Mutating a minibinder against a BadM/Rrf2 family regulator

The target is a BadM/Rrf2 family transcriptional regulator from Candidatus Kryptonia. Its site is a largely helical, hydrophobic surface with some polar and charged residues alongside.

Target sequence: MSGMVDISKSLGYAIHALIYMGIKGDKKLVRASEVARECGLSVSYMMKILQALRRAGIVDSTIGVKGGYVLARPLSKITLYDVIVAIEPARDEICYLSTAIGCRFKKNCLVRNLFGEVNEKVKISLKSVNLQAVVDSIGDKICIFFPHKI

The starting 82-residue binder: GPLLKSLQRAHVIAVYAFVMANFYHNPTQQRLDDLDNDDDDDDDDERRRLRRLLRFYAARARTSLLLILINDELIAAVKAAQ

The predicted pose of the binder on its target:
Amino acid sequence: MSGMVDISKSLGYAIHALIYMGIKGDKKLVRASEVARECGLSVSYMMKILQALRRAGIVDSTIGVKGGYVLARPLSKITLYDVIVAIEPARDEICYLSTAIGCRFKKNCLVRNLFGEVNEKVKISLKSVNLQAVVDSIGDKICIFFPHKI
Amino acid sequence: GPLLKSLQRAHVIAVYAFVMANFYHNPTQQRLDDLDNDDDDDDDDERRRLRRLLRFYAARARTSLLLILINDELIAAVKAAQ
Repeated sequence: MSGMVDISKSLGYAIHALIYMGIKGDKKLVRASEVARECGLSVSYMMKILQALRRAGIVDSTIGVKGGYVLARPLSKITLYDVIVAIEPARDEICYLSTAIGCRFKKNCLVRNLFGEVNEKVKISLKSVNLQAVVDSIGDKICIFFPHKI
Repeated sequence: GPLLKSLQRAHVIAVYAFVMANFYHNPTQQRLDDLDNDDDDDDDDERRRLRRLLRFYAARARTSLLLILINDELIAAVKAAQ
């Protein structure tokens, strides 16, 4: 359970970083320092996030002094599920219900077992929502997550 | 039609809100503290709006789950009727 809380901090920043890169230009190379600045994070923390996304095939990176990151595919081809799995790769099963019900069980969680079908419906919904749809749907509220002008 | 578009947008918003609230199960300020990682609050109004938005999503985690399930069924029903 503690691992999900730590990864969830990275999840919000990962989503914001990917949206920034997509708005900037989905084929445009950006430096980790630029993404970190736009998300209000240290470069070292942003690099950890970007490396997780690279391992998952969501971003590509280049080597050397001119190094940077680029989206491996447009925002319309990156789902919320893809980002979650990239940030939490060691888990075979993710409990999407924990926030909604405040699950306190650490072992043999009966709520998750009894509501497995609900958990699967949430997973399907996460697979159906891409980052372009998020941008299009929340419109002007997206600037709340990017303190610097996009 | 316009009903389907509205349901699809509402579904996207509900799923996004659920994701933003999904990992909230520690003290209320934990996610807000991550977004306020600057040394000072020189953009106090913008950070105040962001904190309100995150509290709104956290308080709505159960509602967002219900909206996801309801909207998914409504979208399927509207598509089947067309």

Binder helix 1 lays V12, V15, Y16, F18 and V19 against a patch that includes target L11, V122, L126, V129 and V134. Helix 2 meets target L97, T99, A100, V118 and K121. Every structure and binding outcome here is a prediction, with no measurement behind it. Each step starts from the best design so far and is compared with it, and only improvements carry forward.

Quick pass on V to M at position 15: it seems to hurt predicted binding. Binder V15 rests against target L126 and V129, and with methionine no reliable placement emerges. The longer side chain probably lacks room.

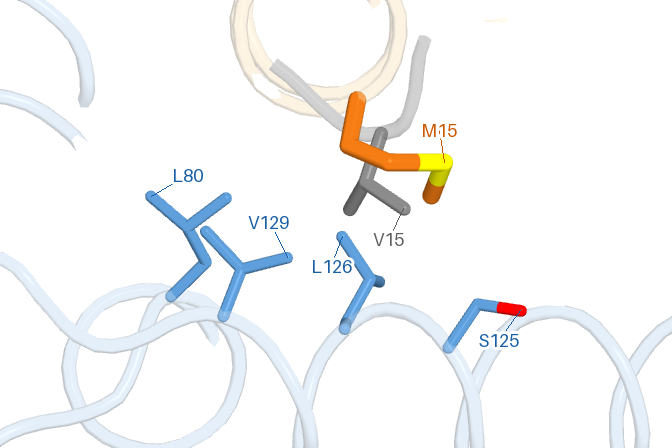
V to M at position 15, with the old side chain gray, the new one orange, and target L80, S125, L126 and V129 blue. Each close-up shows one of several predicted models, with close polar atoms joined by dashes; the text goes by what most predictions agree on, which may be fewer bonds.

Here's what F to W at position 23 plus N to L at position 71 does: it raises predicted affinity greatly, and both carry forward. Binder F23 touches target S8 and L11, while W23, in a shifted pose, reaches target I7, L11, I84 and Y96. Binder H11 and D72 also pick up target S125. Position 71 has no stable contact either way, so the larger ring covering more hydrophobic surface is a tempting explanation, but neither mutation is tested alone.

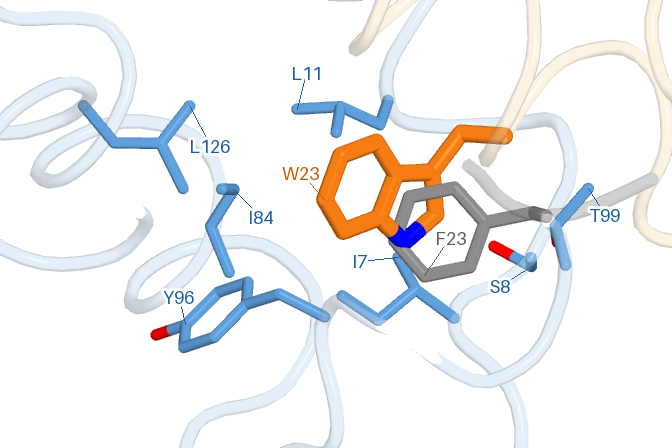
F to W at position 23, near target I7, S8, L11, I84 and Y96.

The modeled complex suggests that E to I at position 73 leaves binding about the same. The salt bridge to target K121 disappears and the pose shifts, so that charge pair looks dispensable.

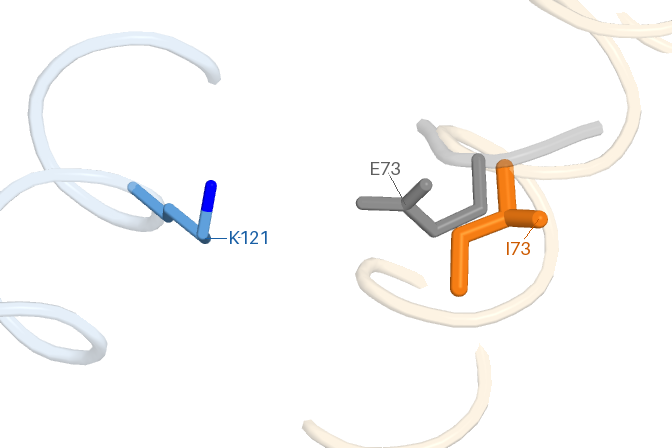
E to I at position 73, near target K121.

Under V to I at position 19 and E to Y at position 73, predicted binding is essentially unaffected. The binder shifts, its residue 19 trades target L11 for L126, and the salt bridge goes again. One hydrophobic contact may simply replace another.

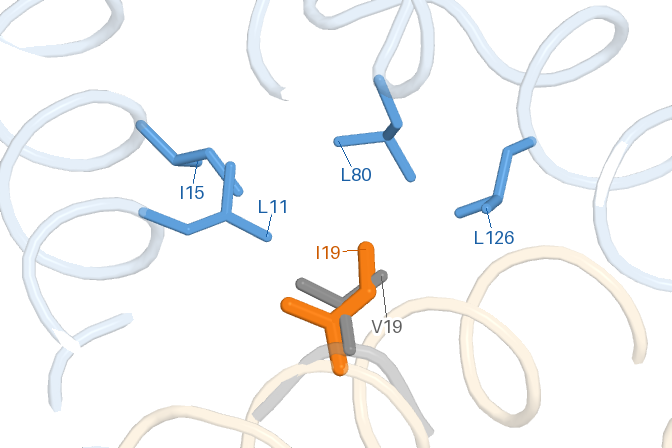
V to I at position 19, near target L11, I15, L80 and L126.

As a result of V to F at position 15 and F to Y at position 56, predicted affinity decreases sharply. The binder no longer docks convincingly. Its F56 has no lasting contact beforehand, whereas V15 sits against target S125, L126 and V129. Crowding there would fit the methionine result, though this pair doesn't isolate it.

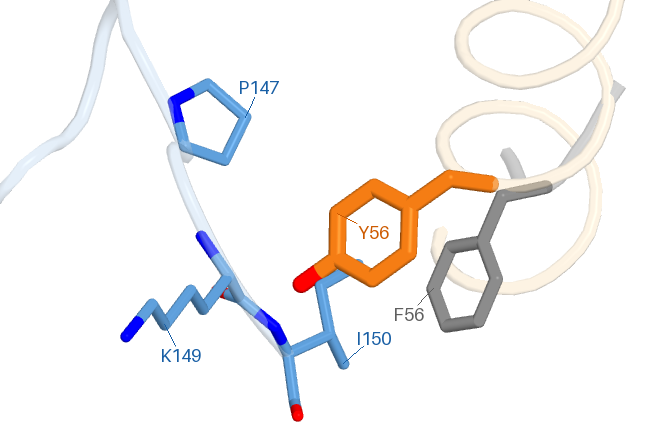
F to Y at position 56, overlaid on the earlier pose, near target P147, K149 and I150.

A quick pass on V to K at position 19 with L to F at position 69 suggests they badly hurt predicted binding. The binder adopts a different pose, with residue 19 losing target L11 and residue 69 leaving target V118 and K121 for S8. Burying a lysine in a hydrophobic patch is a plausible cost, but the bulkier F69 could matter too.

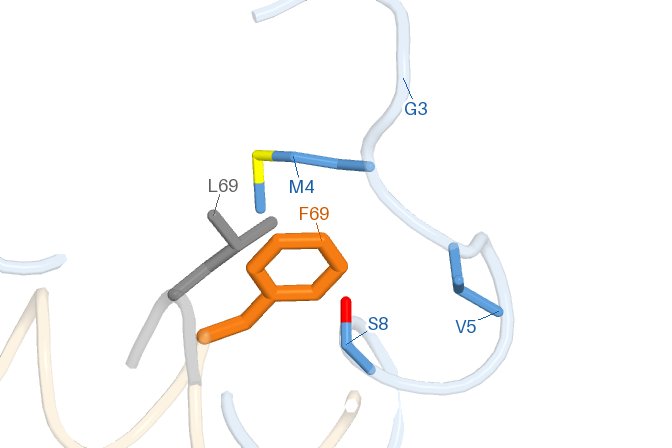
L to F at position 69, with the old binder overlaid on the new pose, near target M4, V5 and S8.

Here's what R to E at position 9 plus A to L at position 61 does: it lowers predicted affinity steeply. Binder R9 hydrogen bonds to the backbone of target S137, and binder A61 nestles against target T99 and A100. The variant has no trustworthy pose. Glutamate cannot donate arginine's hydrogen bond and leucine may be too big, so either could be responsible.

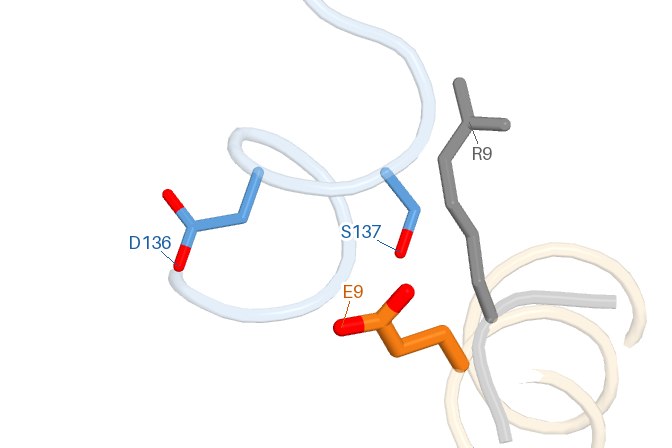
R to E at position 9, overlaid on the earlier pose, near target D136 and S137.

The modeled complex suggests that L to Y at position 50 loosens binding. Neither side chain holds a target contact in this background. The pose shifts and binder R62 loses target A100, so the effect may be indirect.

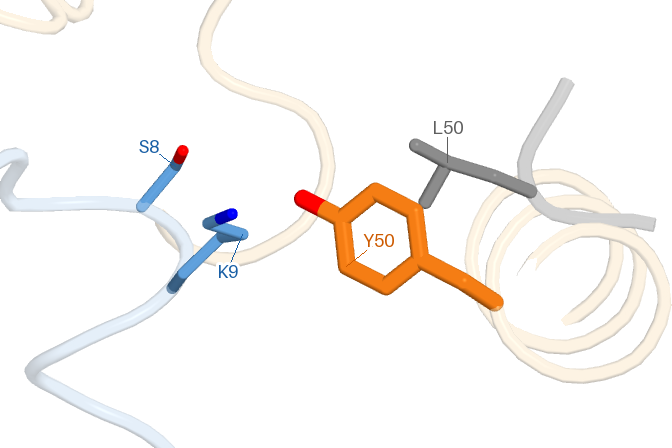
L to Y at position 50, near target S8 and K9.

Under R to I at position 60, predicted binding is better, and this becomes the best design so far. Neither residue consistently touches the target, but binder V19, M20 and W23 gain target I84, F146 and E88, respectively. The contacts don't explain how the mutation brings that about.

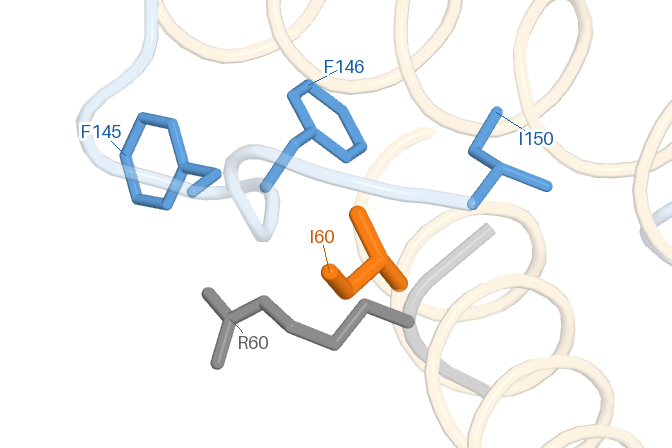
R to I at position 60, near target F145, F146 and I150.

As a result of A to E at position 21, computed affinity decreases sharply. Binder A21 only grazes target T99 and F146, and glutamate finds no stable partner. The pose shifts, and binder N22 and H25 both lose target T99. A larger, charged side chain probably cannot fit this close approach.

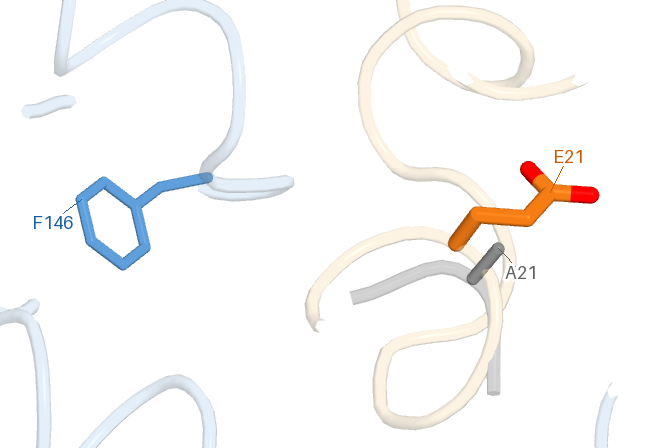
A to E at position 21, near target F146.

Quick pass on Y to L at position 16 with R to M at position 62: they seem to hurt predicted binding badly. Binder Y16 spans target I15, V134, I138 and I142, while leucine reaches target I138 and F145. Binder residue 62 moves from target A100 to L97. Losing the ring's broad coverage is a likely cause, though the two effects aren't separated.

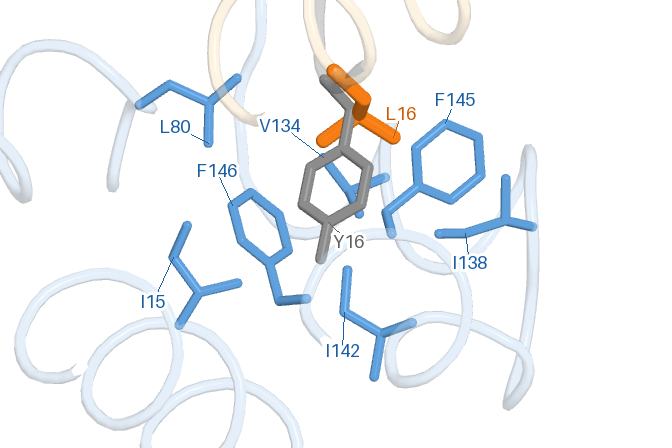
Y to L at position 16, near target I15, V134, I138, I142 and F145.

Here's what P to L at position 27 does: it raises predicted affinity, and it carries forward. Proline touches target S8 and I150, whereas leucine lies against target K9. Binder W23 gives up target S8 and E88 but gains a hydrogen bond to the backbone of target K9, and binder N22 gains target I7. Removing proline may let this part of helix 1 settle against the target loop.

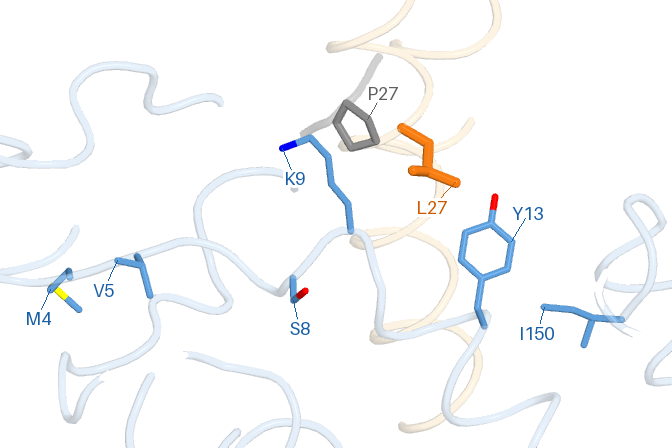
P to L at position 27, near target S8, K9, Y13 and I150.

The modeled complex suggests that H to R at position 11 does not appreciably change binding. Arginine keeps a hydrogen bond to target S125 and adds one to S128, while binder V12 loses target V129. The gains and losses may cancel.

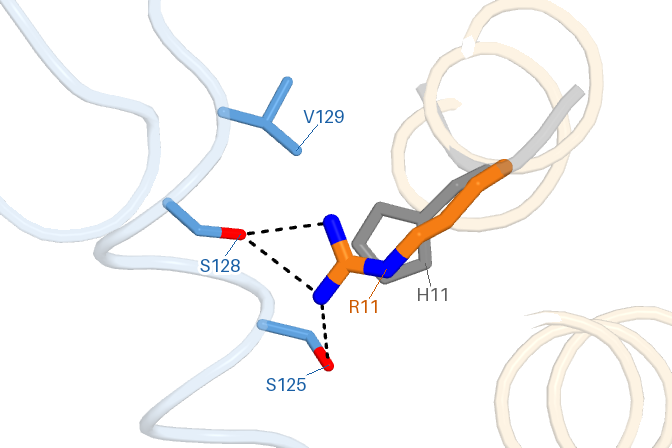
H to R at position 11, near target S125, S128 and V129.

Under R to E at position 62, predicted binding is about the same. Contact with target A100 fades to a light touch, and tolerance of the reversal suggests the positive charge isn't needed.

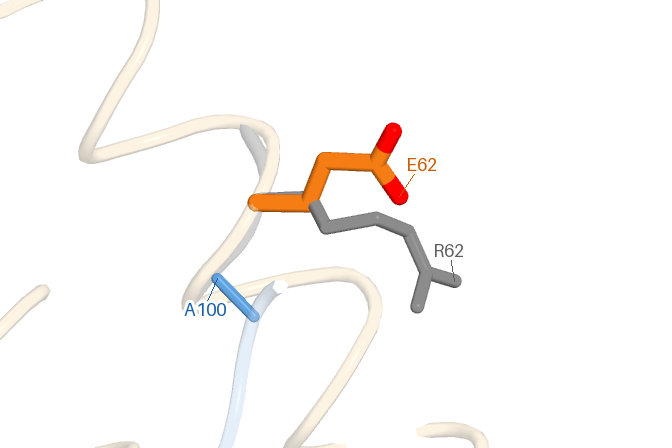
R to E at position 62, near target A100.

With A to V at position 61, predicted affinity holds. Valine meets target T99 and A100 just as alanine does, so there appears to be room for a little more bulk, but no reward.

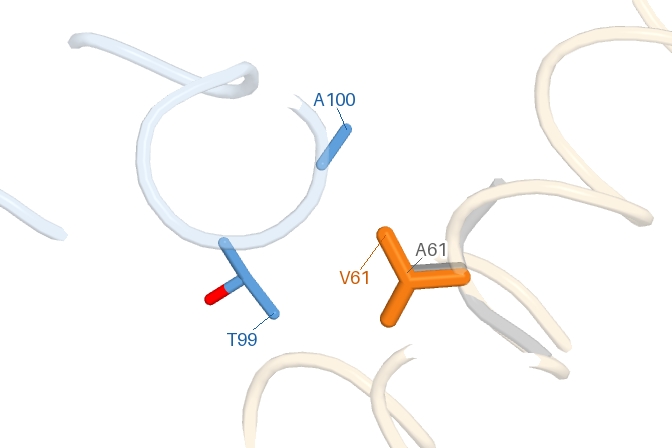
A to V at position 61, near target T99 and A100.

Quick pass on D to Q at position 72: it seems binding-neutral in the prediction. Glutamine retains the hydrogen bond to target S125 and adds one to the backbone of target K121. Such bonds compete with water, which may be why it gains nothing.

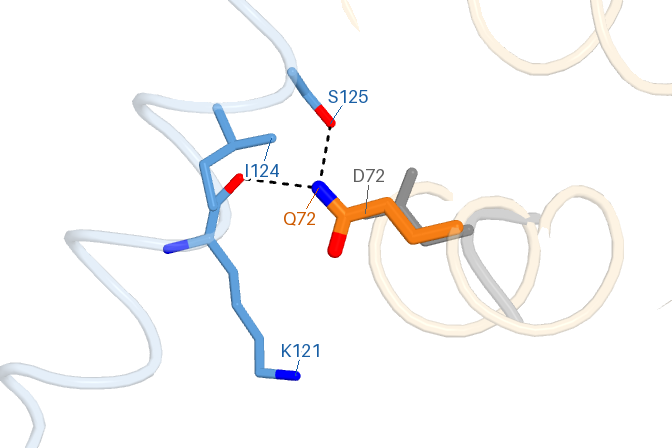
D to Q at position 72, near target K121, I124 and S125.

Here's what H to Q at position 11 plus A to G at position 58 does: it keeps predicted affinity roughly unchanged. Binder residue 11 lets go of target S125, while residue 58 still just brushes target T99. The histidine's hydrogen bond therefore looks optional.

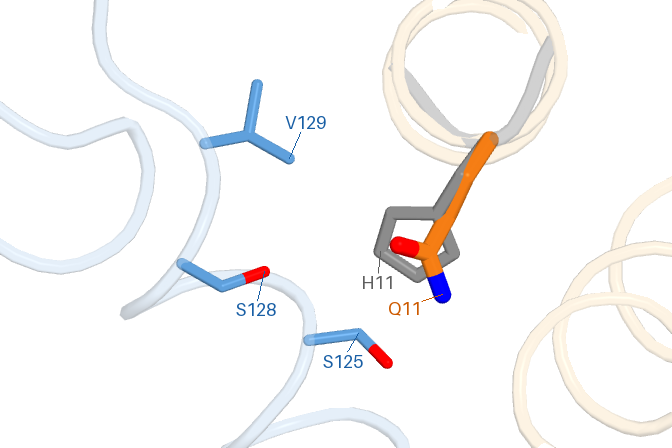
H to Q at position 11, near target S125, S128 and V129.

The modeled complex suggests that Y to D at position 24 makes little difference to binding. Tyrosine only skims target F146, P147, H148 and I150, so little is presumably lost when aspartate fails to engage them.

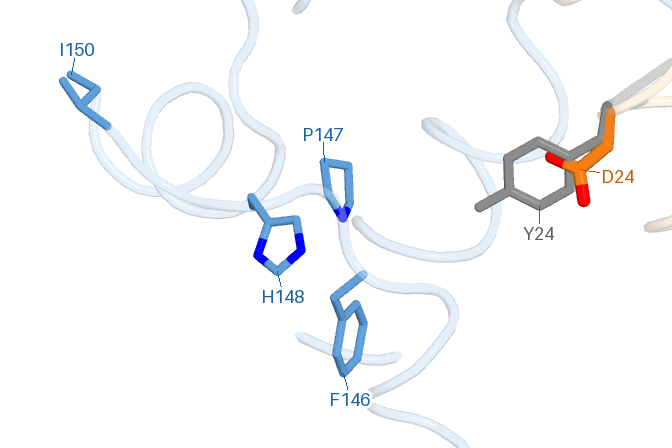
Y to D at position 24, near target F146, P147, H148 and I150.

The best design overall carries F to W at position 23, P to L at position 27, R to I at position 60 and N to L at position 71. It is predicted to bind far better than the start, with a confidently modeled interface.

Its sequence: GPLLKSLQRAHVIAVYAFVMANWYHNLTQQRLDDLDNDDDDDDDDERRRLRRLLRFYAAIARTSLLLILILDELIAAVKAAQ

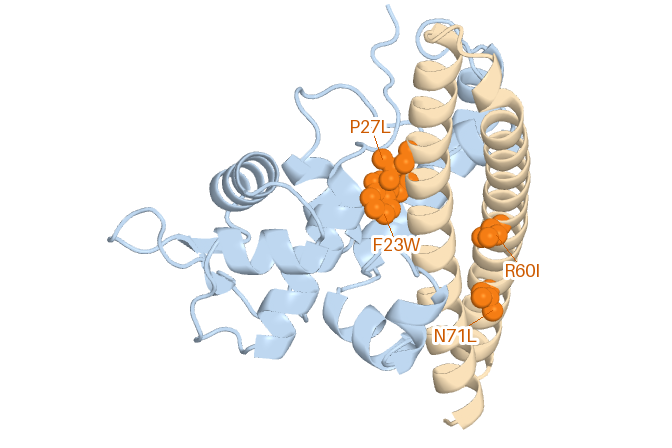
The final complex, with the target pale blue, the binder pale orange and the mutated side chains as orange spheres.

For this target, the predictions favor a hydrophobic face on binder helix 1, built from V12, V15, Y16, F18, V19, M20 and W23 and supported by A61, L65 and L69 on helix 2. They favor compact valine at 15, small alanine at 21, leucine over proline at 27 and isoleucine over arginine at 60. With less certainty, because the evidence comes from paired mutations, they favor large aromatics at 16 and 23, an aliphatic residue at 19 and arginine at 9. Alanine or valine serves at 61, and binder positions 11, 24, 62, 72 and 73 tolerate substitution without a gain. The things to avoid are extra bulk at 15, glutamate at 21, tyrosine at 50 and, probably, a charge at 19.